# Mutating a nanobody against a putative Se/S carrier protein

The target is the putative Se/S carrier protein-like domain-containing protein from a Clostridiaceae bacterium.

Target sequence: MEYLIIVFDTTGFAMQAESFFKTKLIKYEIMPTPREISLSCGISIRLDSSNLDFLIECIRGNKIHVKDIFEAVGVGTSRKIKKLDIKIC

Starting nanobody, numbered sequentially along the chain: QVQLVETGGGLVQPGGSLKLSCAASGSTSGILTRGWYRQAPGKQRELVATMNSGGSTYSEDSVKGRFTISRDNAKNTVYLQMNSLKPEDTAVYYCNAYITSYRLLEYWGQGTQVTVSS

Every structure and every effect on binding below is a computational prediction, not a measurement.

1. T33R is predicted to destabilize the complex severely. In the starting design, our first baseline, Thr33 of CDR1 rests against the target's Leu52 and hydrogen-bonds to its Asp53. Arginine might seem a natural partner for an aspartate, but this candidate has no reliable bound pose. The long side chain probably cannot fit where the small threonine sits.

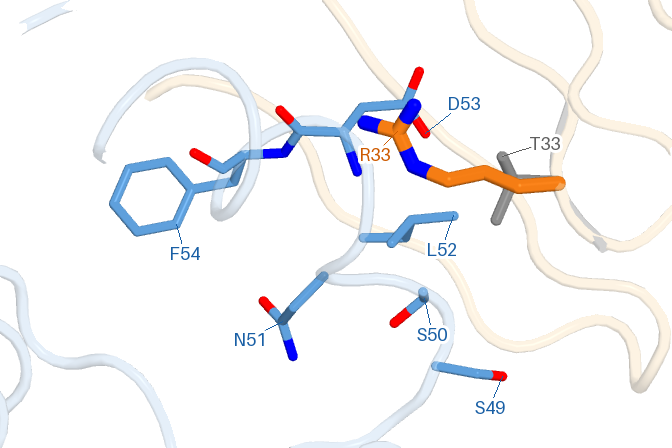
T33R laid onto the baseline pose, with the old side chain in gray, the new one in orange and target residues, including Leu52 and Asp53, in blue. Only one of the repeated predictions is pictured each time, with dashes for its possible hydrogen bonds; only those that persist from model to model count as bonds in the text.

2. Y98F against the baseline: the predicted advantage goes to the baseline. Tyr98 in CDR3 lies against Leu52, Asp53 and Ile56 on a target helix. Phenylalanine lacks only the hydroxyl, yet the nanobody's placement becomes uncertain. The hydroxyl appears to matter, though the contacts do not show why.

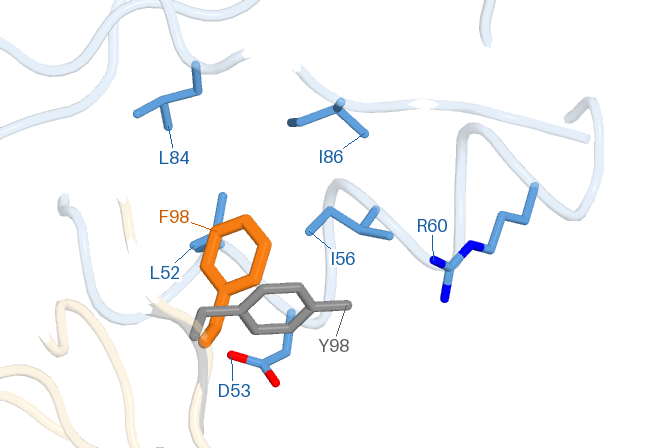
Y98F superimposed on the baseline pose, near target residues including Leu52, Asp53 and Ile56.

3. The Y102E mutation seems to help predicted binding. Neither tyrosine nor glutamate keeps a steady contact with the target from this CDR3 position. Next door, however, the nanobody's Arg103 no longer sits close to the target's Lys87, so the gain may come indirectly from easing repulsion between positive charges. Y102E joins the baseline.

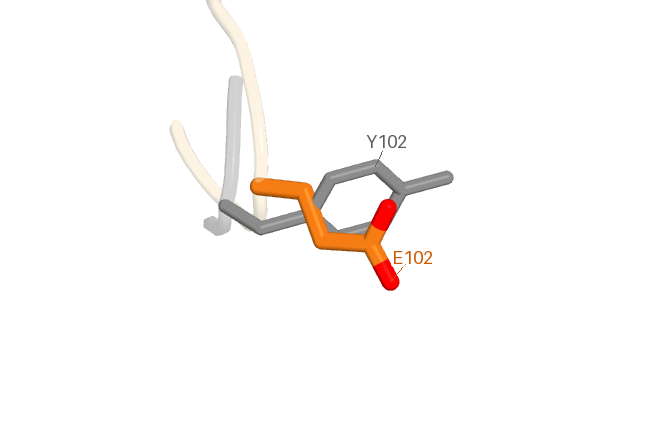
Y102E, with no target residue close enough to draw.

4. For E106Q, the computed binding outlook is strongly positive. Glu106 in CDR3 forms a salt bridge with the target's Arg60, but it also lies near the target's negatively charged Glu57. Neutral glutamine gives up the bridge, only grazing Arg60, and removes the like-charge pairing. The repulsion apparently costs more than the bridge is worth, and E106Q is carried forward.

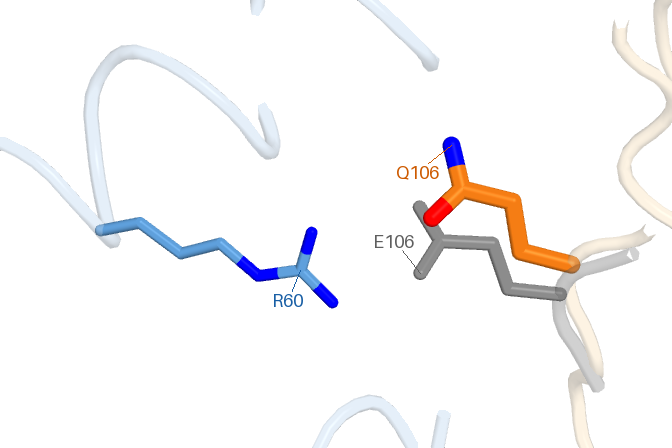
E106Q beside the target's Arg60.

5. Y58S is expected to destabilize the complex greatly. Tyr58 in CDR2 lays its ring against the target's hydrophobic Ile26 and Phe54. Serine instead touches the target's Ser50 and hydrogen-bonds to its Asn51, which seems a poor trade for covering that greasy patch.

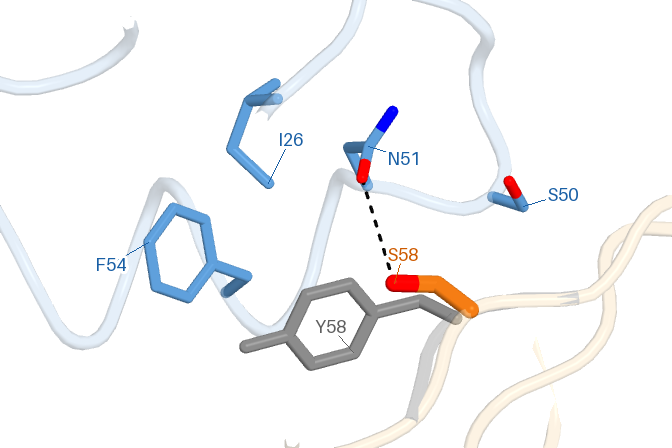
Y58S with the target's Ile26, Ser50, Asn51 and Phe54.

6. S101G against the baseline is a predicted tie. Ser101 in CDR3 is linked to the target's Lys82 by a backbone hydrogen bond, and glycine preserves that link. The side chain appears dispensable, but with nothing gained, serine stays.

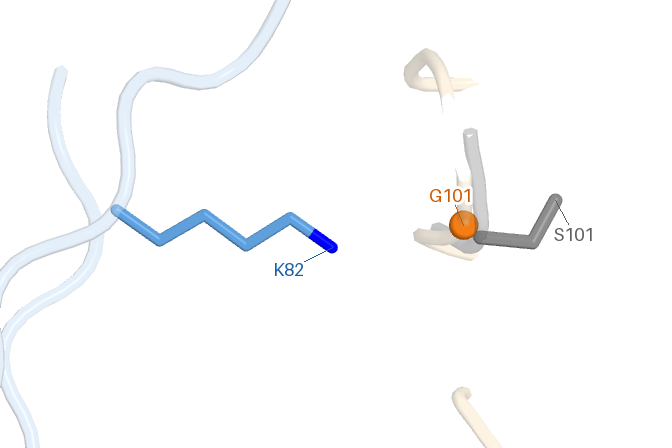
S101G next to the target's Lys82.

7. The S53T mutation seems to do little to modelled binding. Ser53 in CDR2 hydrogen-bonds to the target's Glu2, and threonine, which also has a hydroxyl, does the same. Its extra methyl group finds no new partner, and the baseline is unchanged.

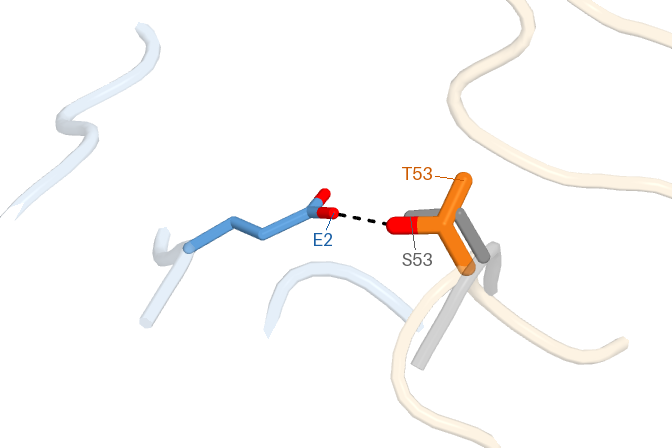
S53T next to the target's Glu2.

8. For S101R, the predicted outlook is neutral. Arginine keeps the backbone hydrogen bond to the target's Lys82, just as glycine does. Tolerance of such different residues suggests that this CDR3 position works through its main chain. Serine again stays.

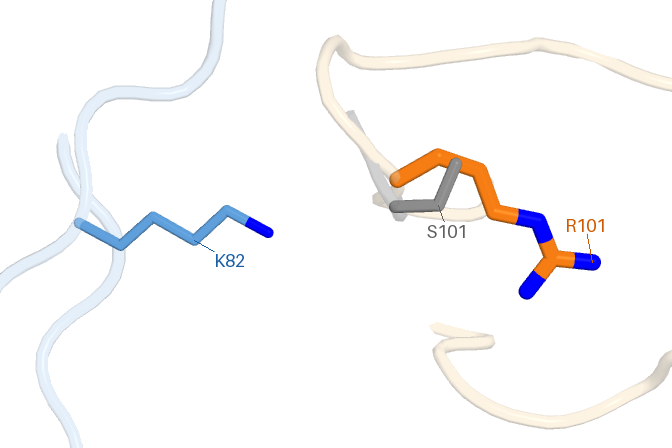
S101R with the target's Lys82.

9. Y98Q is predicted to destabilize the complex badly. Glutamine is polar but lacks the broad ring that Tyr98 presses against the target's Leu52, Asp53 and Ile56, and no dependable pose emerges. Together with Y98F, this suggests that the site prefers both the ring and its hydroxyl.

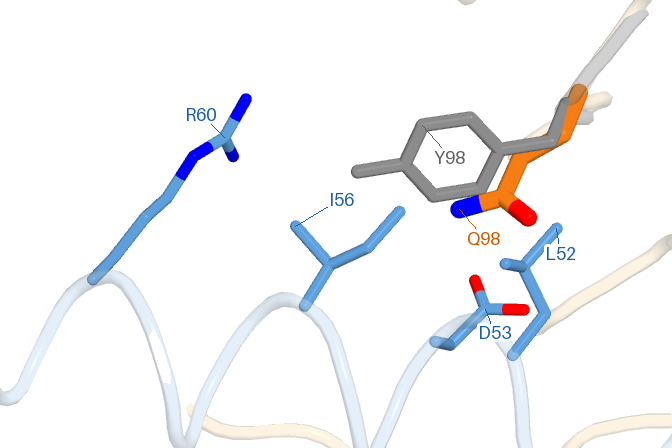
Y98Q laid onto the baseline pose, with the target's Leu52, Asp53, Ile56 and Arg60.

10. L32W against the baseline: the baseline has a large computed advantage. Leu32 in CDR1 nestles against the target's Leu52 and Leu84. Tryptophan is also hydrophobic, but it leaves the binding mode in doubt, perhaps because its wide, rigid rings cannot adapt to the space.

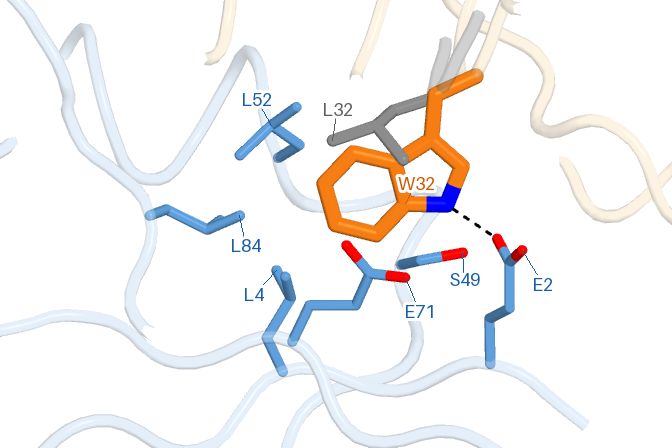
L32W among target residues including Leu52, Glu71 and Leu84.

11. The L104R mutation seems to hurt predicted binding a great deal. Leu104 in CDR3 only brushes the target's Ile56, Leu84, Asp85 and Ile86, while arginine holds no lasting contact. Hydrogen bonds also vanish elsewhere: from the nanobody's Thr33 and Tyr37 to the target's Asp53, and from its Thr100 to the target's Lys82. A long, charged side chain beside this mostly nonpolar surface may shift the wider interface.

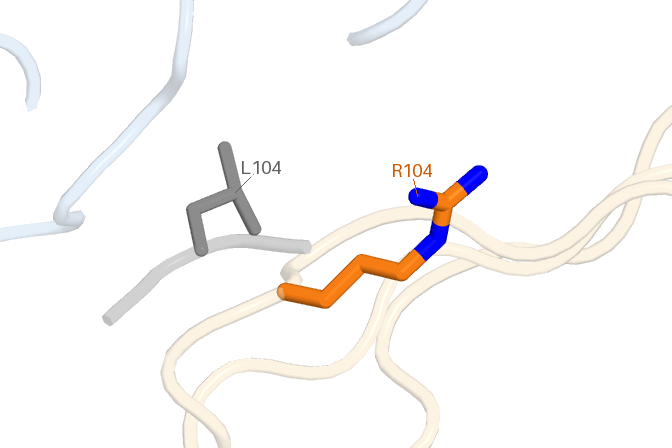
L104R with the baseline nanobody laid onto the new pose, and no target residue near enough to draw.

12. For Y58V, the modelled outlook is negative. Valine touches the target's Ser50 and Asn51 but loses tyrosine's contacts with Ile26 and Phe54. The setback is smaller than with serine, but a hydrophobic side chain at this CDR2 position apparently also needs enough reach.

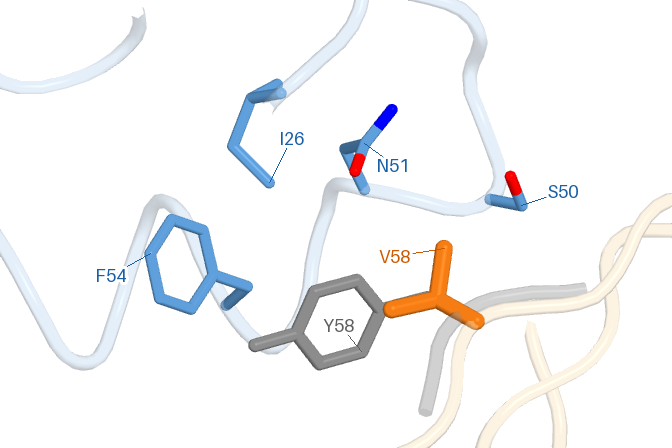
Y58V with the target's Ile26, Ser50, Asn51 and Phe54.

13. N52F is expected to destabilize the complex sharply. Asn52 in CDR2 fits against a polar target loop, hydrogen-bonding to Asp48 and Ser49 and leaning on Ser49 and Ser50. Phenylalanine's side chain is bulkier and cannot make those bonds, which may be why the candidate has no convincing pose.

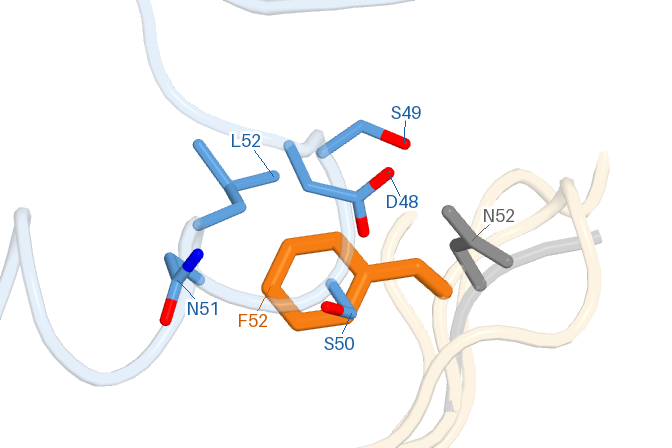
N52F superimposed on the baseline pose, beside the target's Asp48 through Leu52.

14. Y58F against the baseline comes out about even in the predictions. Phenylalanine covers the target's Ile26 and Phe54 as tyrosine does. Set beside serine and valine, this points to the aromatic ring as the useful part, with the hydroxyl optional. Tyr58 remains in the baseline.

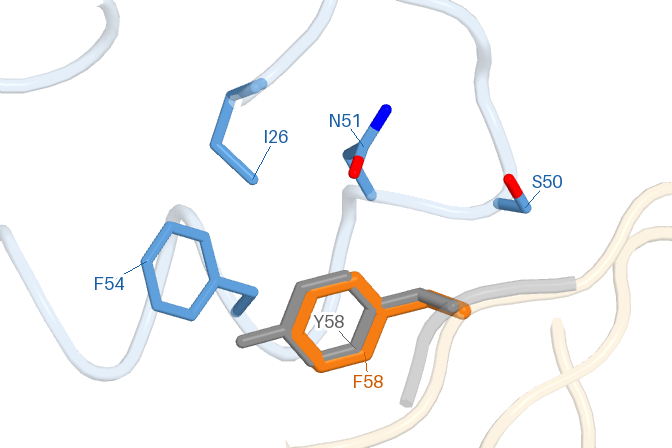
Y58F with the target's Ile26, Ser50, Asn51 and Phe54.

15. Made together, L32R and T100L seem to help predicted binding. In CDR1, position 32 trades contact with the target's Leu52 and Leu84 for a salt bridge to its Glu71. In CDR3, position 100 trades a hydrogen bond to the target's Lys82 for packing against Lys82 and Leu84. Elsewhere, the nanobody's Leu104 gains contact with the target's Leu52, while its Asn52 stops leaning on the target's Ser49 but keeps the hydrogen bond. Flexible arginine may reach a partner where tryptophan cannot fit, with Leu100 taking over at Leu84, but neither mutation can be credited alone. Both enter the baseline.

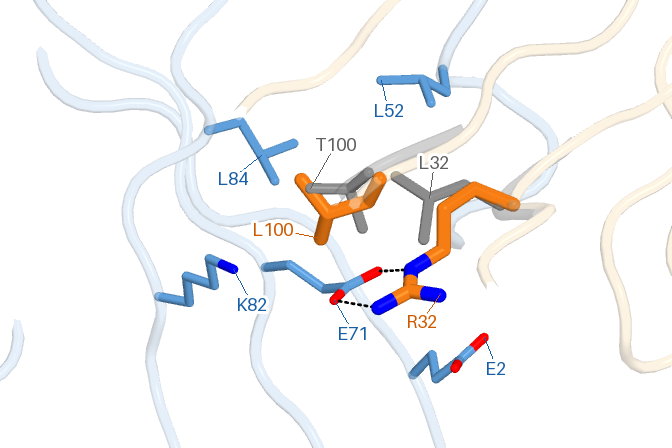
L32R and T100L with the target's Glu2, Leu52, Glu71, Lys82 and Leu84.

16. For E102V, the computed outlook is neutral. Glutamate and valine both merely skim the target's Asp85. A negative charge is therefore probably not essential at this CDR3 position, and the earlier gain from Y102E may owe more to removing tyrosine. Glu102 stays.

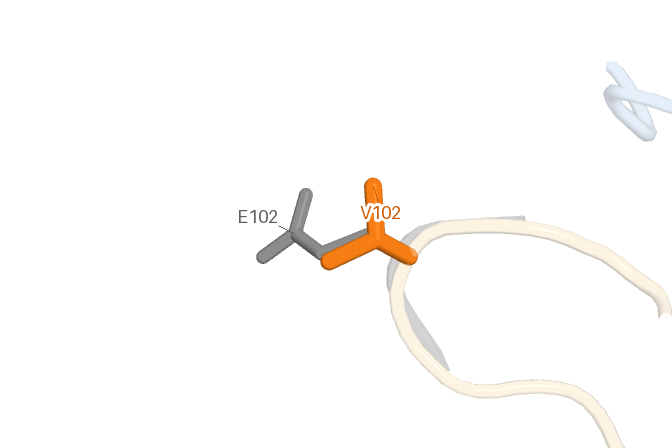
E102V, with no target residue within drawing range.

17. Y98F, now tried on the updated baseline, is again predicted to destabilize the complex. This time the pose is defined, and phenylalanine meets the target's Leu52, Asp53 and Ile56 just as tyrosine does. The contacts do not explain the loss, but the repeat strengthens the case for the hydroxyl.

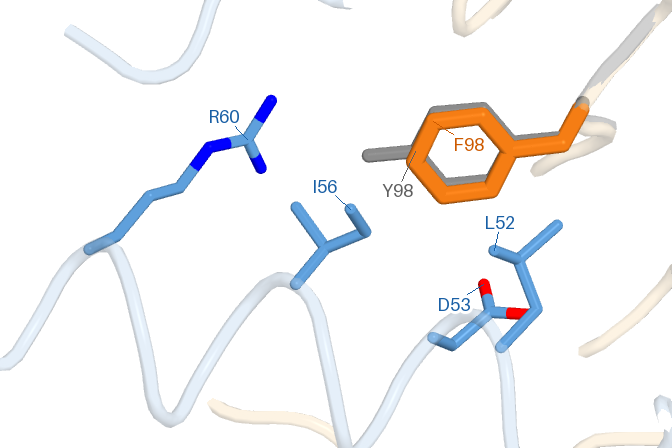
Y98F with the target's Leu52, Asp53, Ile56 and Arg60.

The best design overall is candidate 15, which carries L32R, T100L, Y102E and E106Q. It is predicted to bind far better than the starting nanobody, and its interface is modelled with confidence.

Final sequence: QVQLVETGGGLVQPGGSLKLSCAASGSTSGIRTRGWYRQAPGKQRELVATMNSGGSTYSEDSVKGRFTISRDNAKNTVYLQMNSLKPEDTAVYYCNAYILSERLLQYWGQGTQVTVSS

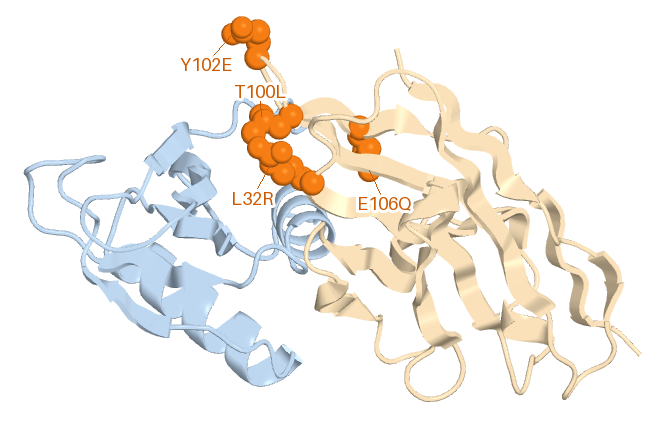
The whole final complex, with the target in pale blue, the nanobody in pale orange and the side chains changed by L32R, T100L, Y102E and E106Q as orange spheres.

The predictions favor a binder that fits closely around the target helix bearing Leu52, Asp53, Phe54 and Ile56. On the nanobody, a small Thr33 and the framework's Tyr37 hydrogen-bond to the target's Asp53, while position 98 prefers tyrosine, hydroxyl included. In CDR2, a compact, polar Asn52 suits the target's Asp48 and Ser49, and an aromatic ring at 58 covers its Ile26 and Phe54. Leucine at 104 suits the target's nonpolar Leu52 and Ile86.

Around that core, the predictions favor the nanobody's Arg32 and Leu100 as a pair, one meeting the target's Glu71 and the other its Lys82 and Leu84. They also prefer neutral glutamine at 106 to a glutamate near the target's Glu57. Nanobody position 101 tolerates very different side chains, 53 accepts serine or threonine, and 102 accepts glutamate or valine. The substitutions to avoid are arginine at 33 or 104, bulky rings at 32 or 52, short side chains at 58, and phenylalanine or glutamine at 98.